# Mutating a nanobody against bacterial thioredoxin

Target, bacterial thioredoxin: MTTQDLTAEQFNATIENNDIVLVDFWASWCGPCRQFGPTFHASSEKHPDIVHAKVDTEAEQQLAAAAQIRSIPTLMAFKKGKLLFNQPGALPPAALEDLVQQIRDFDVEAAQPDQS

Starting nanobody (VHH), numbered sequentially along the chain: EVQLVESGGGLVQAGGSLRLFCAASGFTFRNADMAWLRQAPGKRREWVADINFVGFTEYADSVKDRFTISRDNAKNTVSLQMNSLKPEDTAIYFCARLPLGYTGGPYYREDNVDYWGQGTQVTVSS

Structure prediction before any mutation:
Amino acid sequence: MTTQDLTAEQFNATIENNDIVLVDFWASWCGPCRQFGPTFHASSEKHPDIVHAKVDTEAEQQLAAAAQIRSIPTLMAFKKGKLLFNQPGALPPAALEDLVQQIRDFDVEAAQPDQS
Amino acid sequence: EVQLVESGGGLVQAGGSLRLFCAASGFTFRNADMAWLRQAPGKRREWVADINFVGFTEYADSVKDRFTISRDNAKNTVSLQMNSLKPEDTAIYFCARLPLGYTGGPYYREDNVDYWGQGTQVTVSS
């Protein structure tokens, strides 16, 4: 599967039902977002087991506000329903690949002494 | 048992430099987000800098371009290099472990810190 667009209604279920989810918050007027798009797409082709979701912040303004998005692009990463990574800015291809590998190696159970 | 032990504090003249260290044990350090906070006399604790498990850093505006946070996963340490120190930097500096994904600086809330160190005193004389 390639990238998928998410709505606010689909967001929580997607994160809860998939092992690893990457979320690219973007908008069509955003130059850096358009430059990041090909990098994110290529990652989705290389890692079909990882959900690569895109959220259009213009179409999903309430979701973007709830996620406290203050600049775009912003990349979030979830594993087993847990937010691990939340960073504004586009990543170069090598940095995105490195992030993916670190998330794959991340042991959510061992790293979480408190789940509240 | 989680332990965070700060060191490197002391007395320094304004304009000087100091490097703080935090030794971490009792958890998988390379998977943790870490921070430095400080508390000046009579003030609330304030966020200074944080570094996530991937290595991304954020800084408070008051210290940006003067302080550098770094981590050494081989030694399980977090460091804070403090340059161009001012008397207003005088405080107890605390190493802290943050919940994952909570690195974001301006939205720091003290009650979201998982664990605190004992702190190390930094005093900047004029």

All structures and binding outcomes here were predicted in silico, and none was measured.

## Round 1: F53H and R97G

With F53H in CDR2 and R97G in CDR3, the nanobody greatly underperformed the starting design in silico. F53 had rested against target L84 and F106, and R97 against target P113, but the variant could not be placed reliably. A smaller, more polar histidine may have suited that hydrophobic pair poorly, although the glycine could also have contributed. The starting design remained the running best.

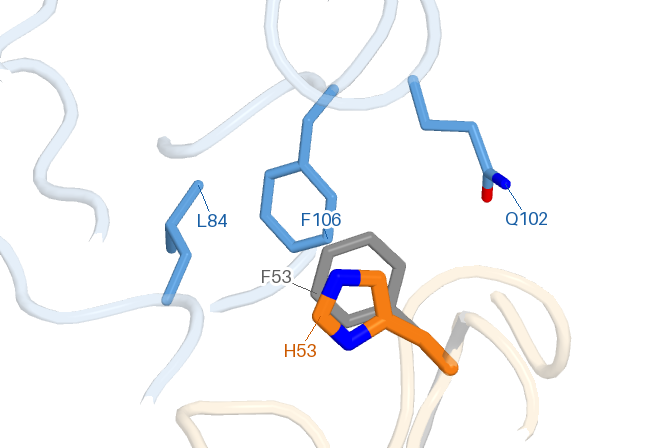
F53H is overlaid on the earlier pose near target L84, Q102 and F106, with the old side chain gray, the new one orange and target residues blue. Throughout, dashed lines are the polar contacts of just the one model drawn; a bond that most other predictions lack is treated as absent in the text.

## Round 2: N31Q

N31Q, in CDR1, increased predicted affinity by a large margin. N31 had contacted target F106. Glutamine kept that contact, reached target D107 and hydrogen-bonded to its backbone. Both side chains end in an amide, so the extra methylene probably brought that group within reach of a partner. This variant became the running best.

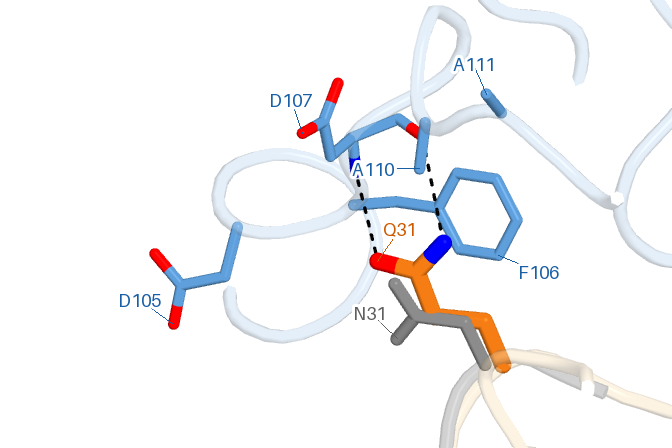
N31Q is shown beside target D105, F106 and D107.

## Round 3: Q31N and N112Y

The reversion Q31N, combined with N112Y in CDR3, was expected to hurt badly. N31 lay against target F106 and A111 but lacked the bond to target D107. Binder position 112, previously without a stable contact, only grazed target Q68 as tyrosine. Undoing round 2 was the likely cost, and neither mutation was kept.

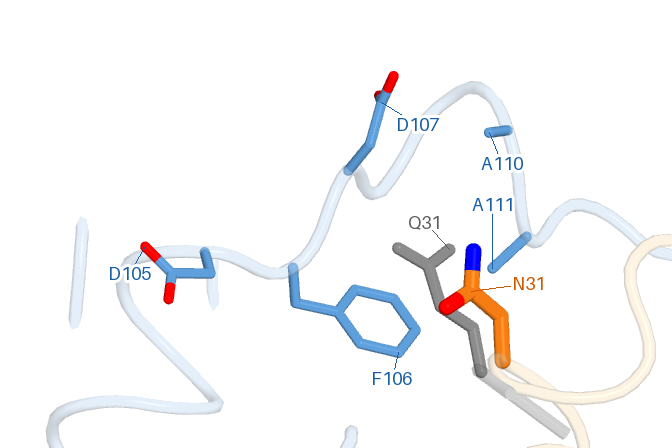
Q31N is shown with target F106, D107 and A111.

## Round 4: L100I and G101K

Predicted affinity decreased sharply with the CDR3 mutations L100I and G101K. I100 retained leucine's contacts with target L84 and F106 and added target K82 and Q112. The backbone of G101 had bonded to target N86, whereas K101 paired with the backbone of target L83.

The nanobody shifted, its Q31 bonding to the backbone of target D105 and its Y102 meeting target K82. Despite these new contacts, a β-branched residue and the loss of a flexible glycine may have distorted the loop. Both mutations were dropped.

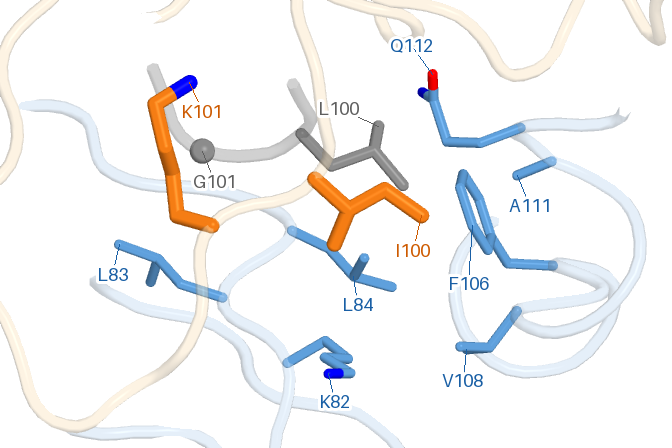
L100I and G101K appear near target K82, L83, L84 and F106, with the old binder superimposed on the new pose.

## Round 5: Q31N and Y107G

Q31N together with Y107G in CDR3 strongly underperformed the running best in silico. N31 kept target F106 but lost target D107, glycine gave up the tyrosine's contact with target R70, and the binder moved. Because the reversion alone was costly, the value of Y107 could not be separated out. The running best stood.

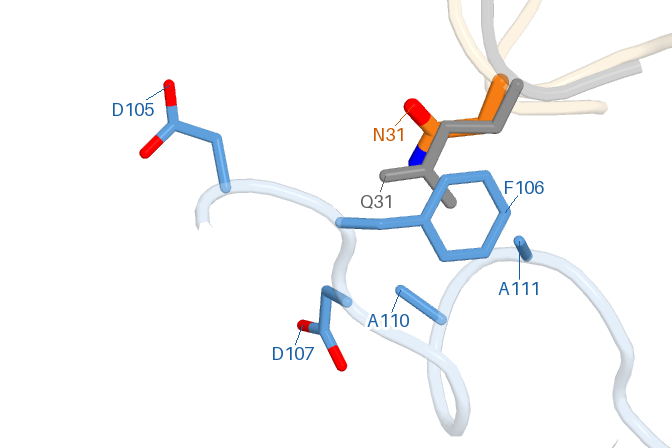
Q31N is drawn against target F106, D107 and their neighbors.

## Round 6: R97Y and Y115K

R97Y and Y115K, both in CDR3, decreased predicted affinity. In the running best, R97 only brushed target Q112, D114 and S116. Y97 leaned on target P113 and hydrogen-bonded to the backbone of target A111 in an altered pose, while binder position 115 had no lasting contact in either form. These contacts did not explain the decline, and the pair was discarded.

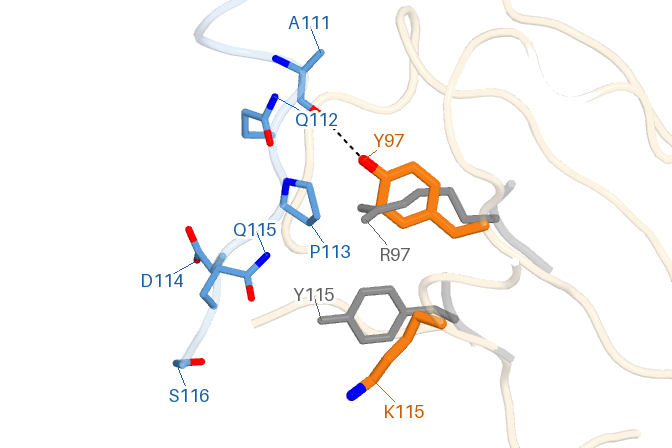
R97Y and Y115K are shown with target residues A111 through S116.

## Round 7: V54H and L100I

V54H in CDR2, paired with L100I, was expected to hurt severely. V54 had sat against target F85 and Q102, and L100 against target L84 and F106. No dependable binding arrangement emerged for the variant. Histidine may have been too bulky or polar for the valine's place, but L100I, shared with round 4, was also suspect. Neither was retained.

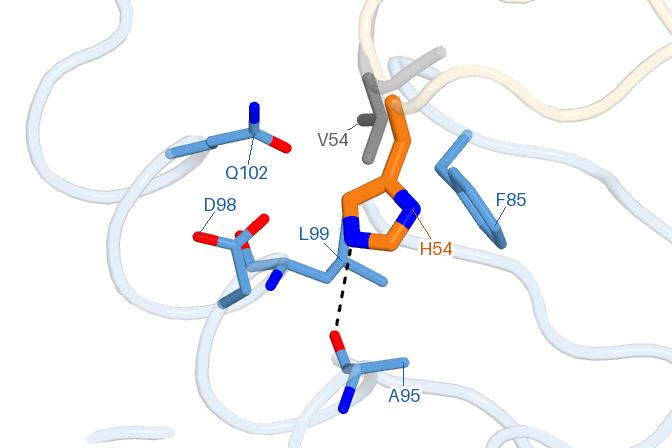
V54H is shown near target F85, L99 and Q102.

## Round 8: Q31Y and R97N

The variant carrying Q31Y and R97N underperformed in silico. Y31 spread over target F106, D107, A110 and A111 and bonded to the target backbone at D105 as well as D107. Binder T28 gained a bond to the backbone of target A110, while N97 lost the arginine's light touch on the target's tail. The broader CDR1 contact gave no clear reason for the result, and the running best kept Q31 and R97.

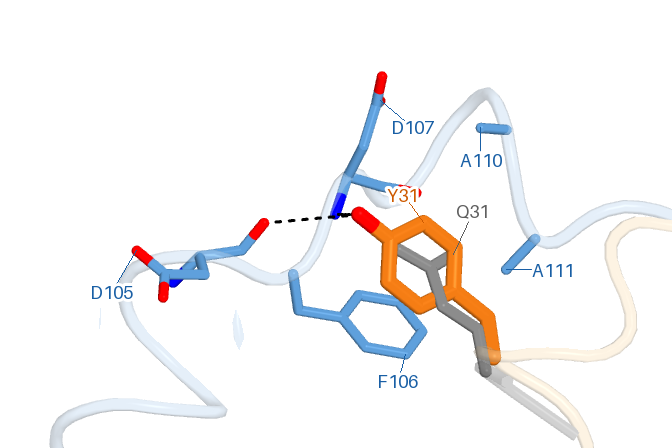
Q31Y appears among target D105, F106, D107, A110 and A111.

## Round 9: Q31N and Y107S

A large decrease in predicted affinity followed Q31N with Y107S. N31 again touched target F106 without reaching target D107, and serine did not maintain the contact with target R70. An aromatic ring offers an arginine a broad surface that serine lacks, but the reversion again obscured whether this mattered. Both mutations were set aside.

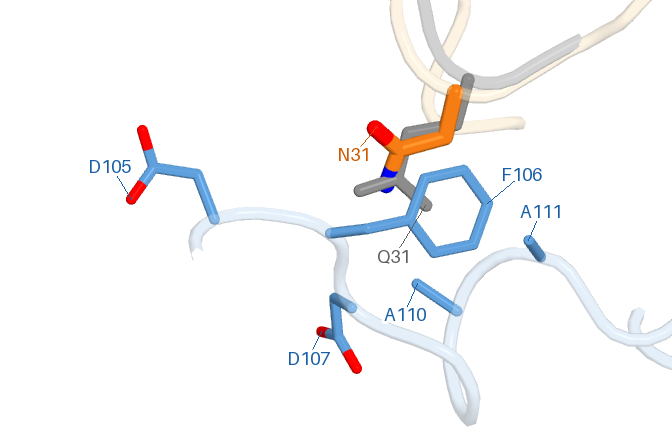
Q31N is pictured alongside target D105, F106 and D107.

## Round 10: N52I and V54K

The CDR2 pair N52I and V54K underperformed by a wide margin in silico. N52 had lightly touched target F85 and Q87, and V54 had contacted target F85 and Q102. The variant's position on the target was uncertain. A long, charged lysine beside target F85 was one plausible problem, and losing the amide near target Q87 was another. The running best was unchanged.

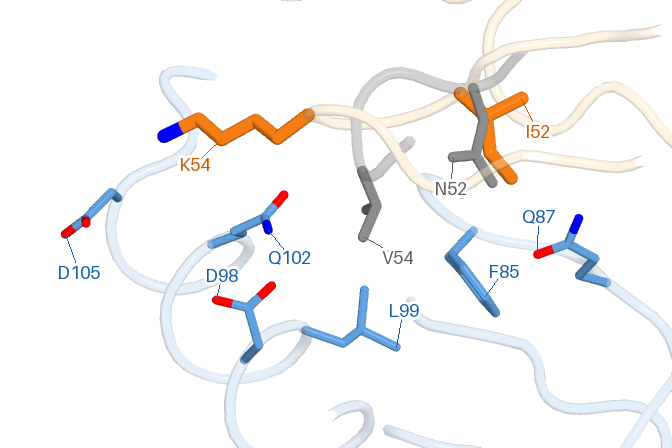
V54K and N52I are shown around target F85, Q87 and Q102.

## Round 11: R30K and D114E

R30K in CDR1 and D114E in CDR3 outperformed the running best in silico. Neither binder position made a persistent contact with the target before or after, and both mutations preserved charge. The contacts therefore left the gain unexplained, and neither mutation could be credited alone. Both joined Q31 in the new running best.

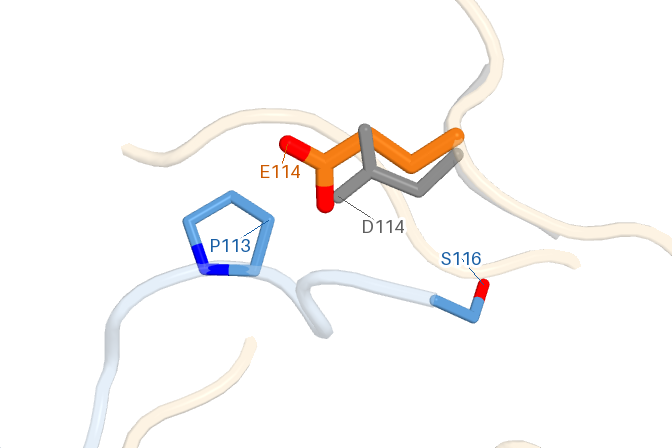
The binder's D114E is shown with target P113 and S116.

## Round 12: N52S and F53I

Predicted affinity decreased steeply with N52S and F53I. N52 had skimmed target F85 and Q87, and F53 had lain against target L84 and F106, but no trustworthy pose was found for the variant. Isoleucine is hydrophobic yet lacks a flat ring, so shape may have mattered at binder position 53, although the serine could have shared the blame. Neither mutation was carried forward.

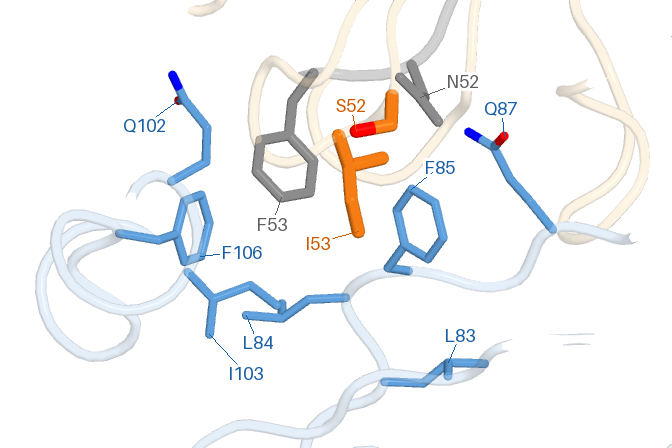
F53I and N52S appear beside target L84, F85, Q87 and F106.

## Round 13: F56Y and T103N

F56Y in CDR2 and T103N in CDR3 were together expected to help. Y56 preserved the ring's contacts with target F85, Q87 and L91. Where T103 had simply rested on target N86, N103 hydrogen-bonded to that residue's backbone and to target R70. Binder E58 also gained a bond to target Q87. Adding polar bonds while keeping the aromatic packing plausibly explained the gain, though neither mutation was tested alone. Both entered the running best.

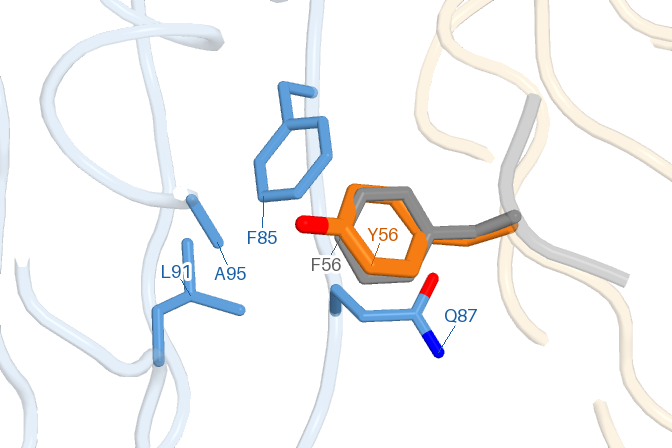
F56Y is shown against target F85, Q87, L91 and A95.

## Round 14: F27N and F53Y

With F27N in CDR1 and F53Y, the design heavily underperformed in silico. F27 had made no stable target contact, whereas F53 had engaged target L84 and F106. The variant could not be positioned with any certainty. Either a hydroxyl at that hydrophobic patch or a disturbance within CDR1 could have been responsible, and both mutations were rejected.

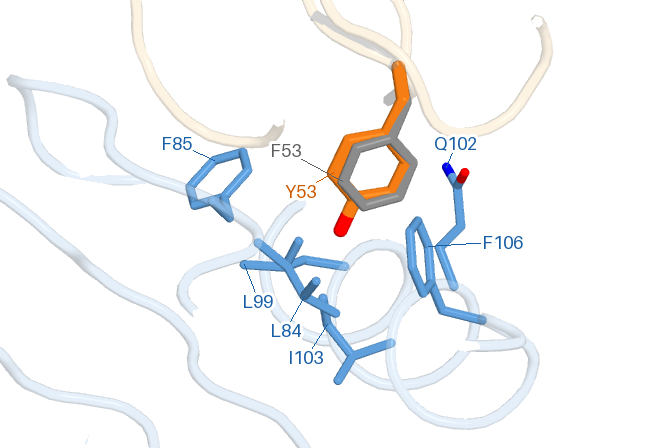
F53Y is superimposed on the earlier pose near target L84, I103 and F106.

## Round 15: L100F and G105Y

L100F and G105Y, both in CDR3, were expected to hurt greatly. F100 contacted target F106 and A111 but left target L84, and Y105 lost the glycine's faint contact with target R70. The binder changed position, losing the bonds from its N52 and E58 to target Q87 and from its G101 backbone to target N86. The added bulk may have displaced CDR3, with effects reaching CDR2. The running best stood.

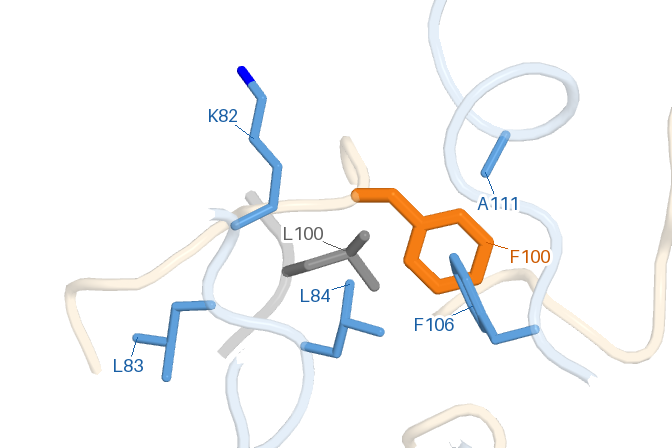
L100F is drawn with target L84, F106 and A111.

## Round 16: F27Y and L100Y

F27Y plus L100Y brought a large decrease in predicted affinity. Y100 kept target L84 and F106 and added target A111, while binder position 27 still had no steady partner on the target. Binder N52 and E58 both lost their bonds to target Q87. Every replacement of L100 had fared poorly, suggesting a preference for leucine's shape, but each had come with a second mutation. This pair was also dropped.

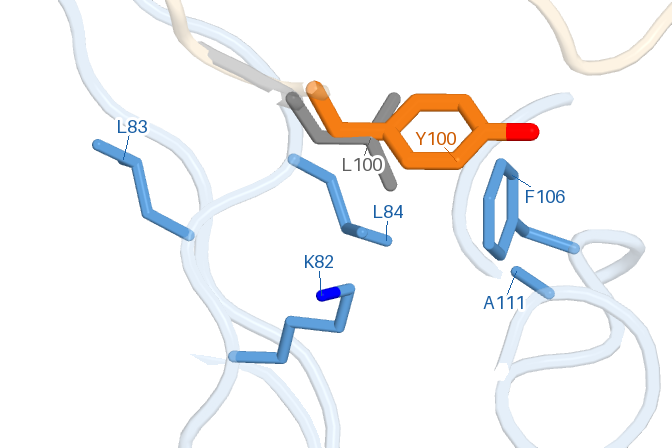
L100Y is shown near target L84, F106 and A111.

## Round 17: F53Y

On its own, F53Y greatly underperformed the running best in silico. The ring still met target L84 and F106, but neighboring binder N52 lost its hydrogen bond to target Q87. Since the only addition was a hydroxyl, this hydrophobic site probably accommodated the polar group poorly, perhaps nudging CDR2. F53 was retained.

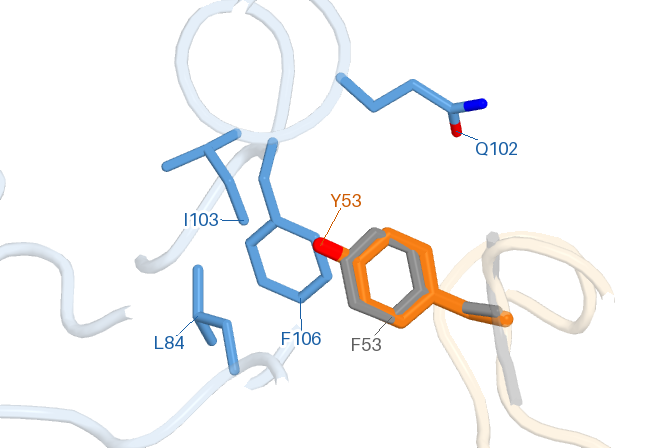
F53Y appears among target L84, Q102, I103 and F106.

## Round 18: F27S

The single mutation F27S decreased predicted affinity sharply. Neither residue held a stable contact with the target, yet binder E58 lost its bond to target Q87. A phenylalanine here often tucks into the nanobody itself and supports CDR1, so an indirect structural effect was plausible, though the contacts did not establish it. F27 stayed.

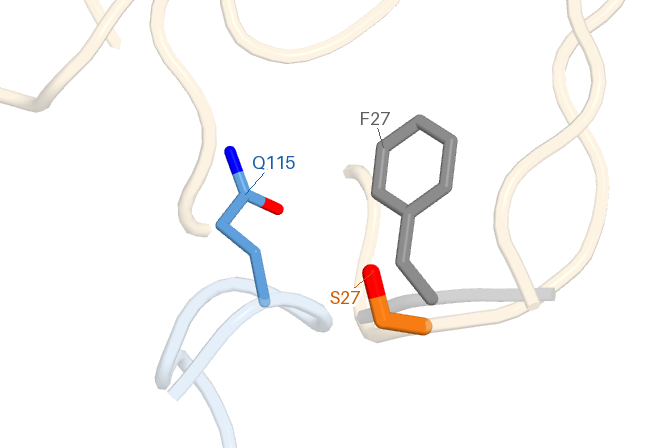
F27S is shown with target Q115.

## The final design

The overall best came from round 13 and carried R30K, N31Q, F56Y, T103N and D114E. It far outperformed the starting design in silico, and its interface was predicted with confidence.

Final sequence: EVQLVESGGGLVQAGGSLRLFCAASGFTFKQADMAWLRQAPGKRREWVADINFVGYTEYADSVKDRFTISRDNAKNTVSLQMNSLKPEDTAIYFCARLPLGYNGGPYYREDNVEYWGQGTQVTVSS

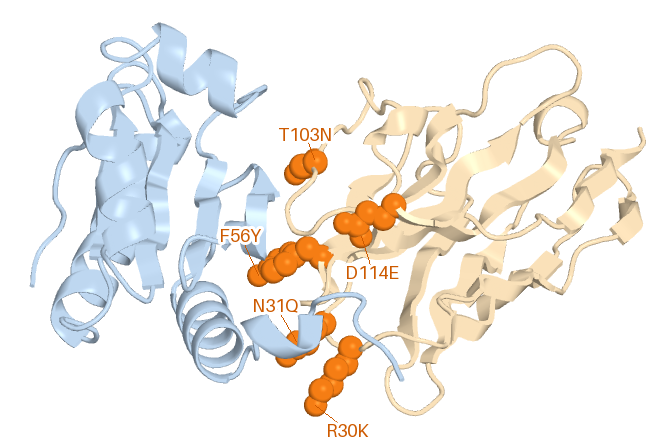
The whole final complex shows the target in pale blue and the binder in pale orange, with side chains that differ from the start as orange spheres.

## What this target wants from a binder

The predictions favored a closely fitted hydrophobic center. Binder F53 and L100 covered target L84 and F106, the small V54 met target F85 and Q102, and an aromatic ring at binder position 56 lay across target F85, Q87 and L91.

Around that center, they favored polar groups within reach of partners, often on the target's backbone. Glutamine at binder position 31, bonded to target D107, gave the only gain traceable to a single mutation. Binder T28 bonded to target A110, binder G101 and N103 to target N86, and binder N52 and E58 to target Q87. Target R70 received a salt bridge, a hydrogen bond and packing from binder E58, N103 and Y107, respectively.

The clearest things to avoid in the binder were tyrosine at 53, the shorter asparagine at 31 and serine at 27, even though F27 made no steady target contact. Replacements at 52, 54, 97, 100, 101 and 107 were also disfavored, but only in pairs, so their individual costs remained uncertain. Extra contacts that came with a shifted pose did not increase predicted affinity, and the predictions favored modest mutations that kept the hydrophobic packing intact.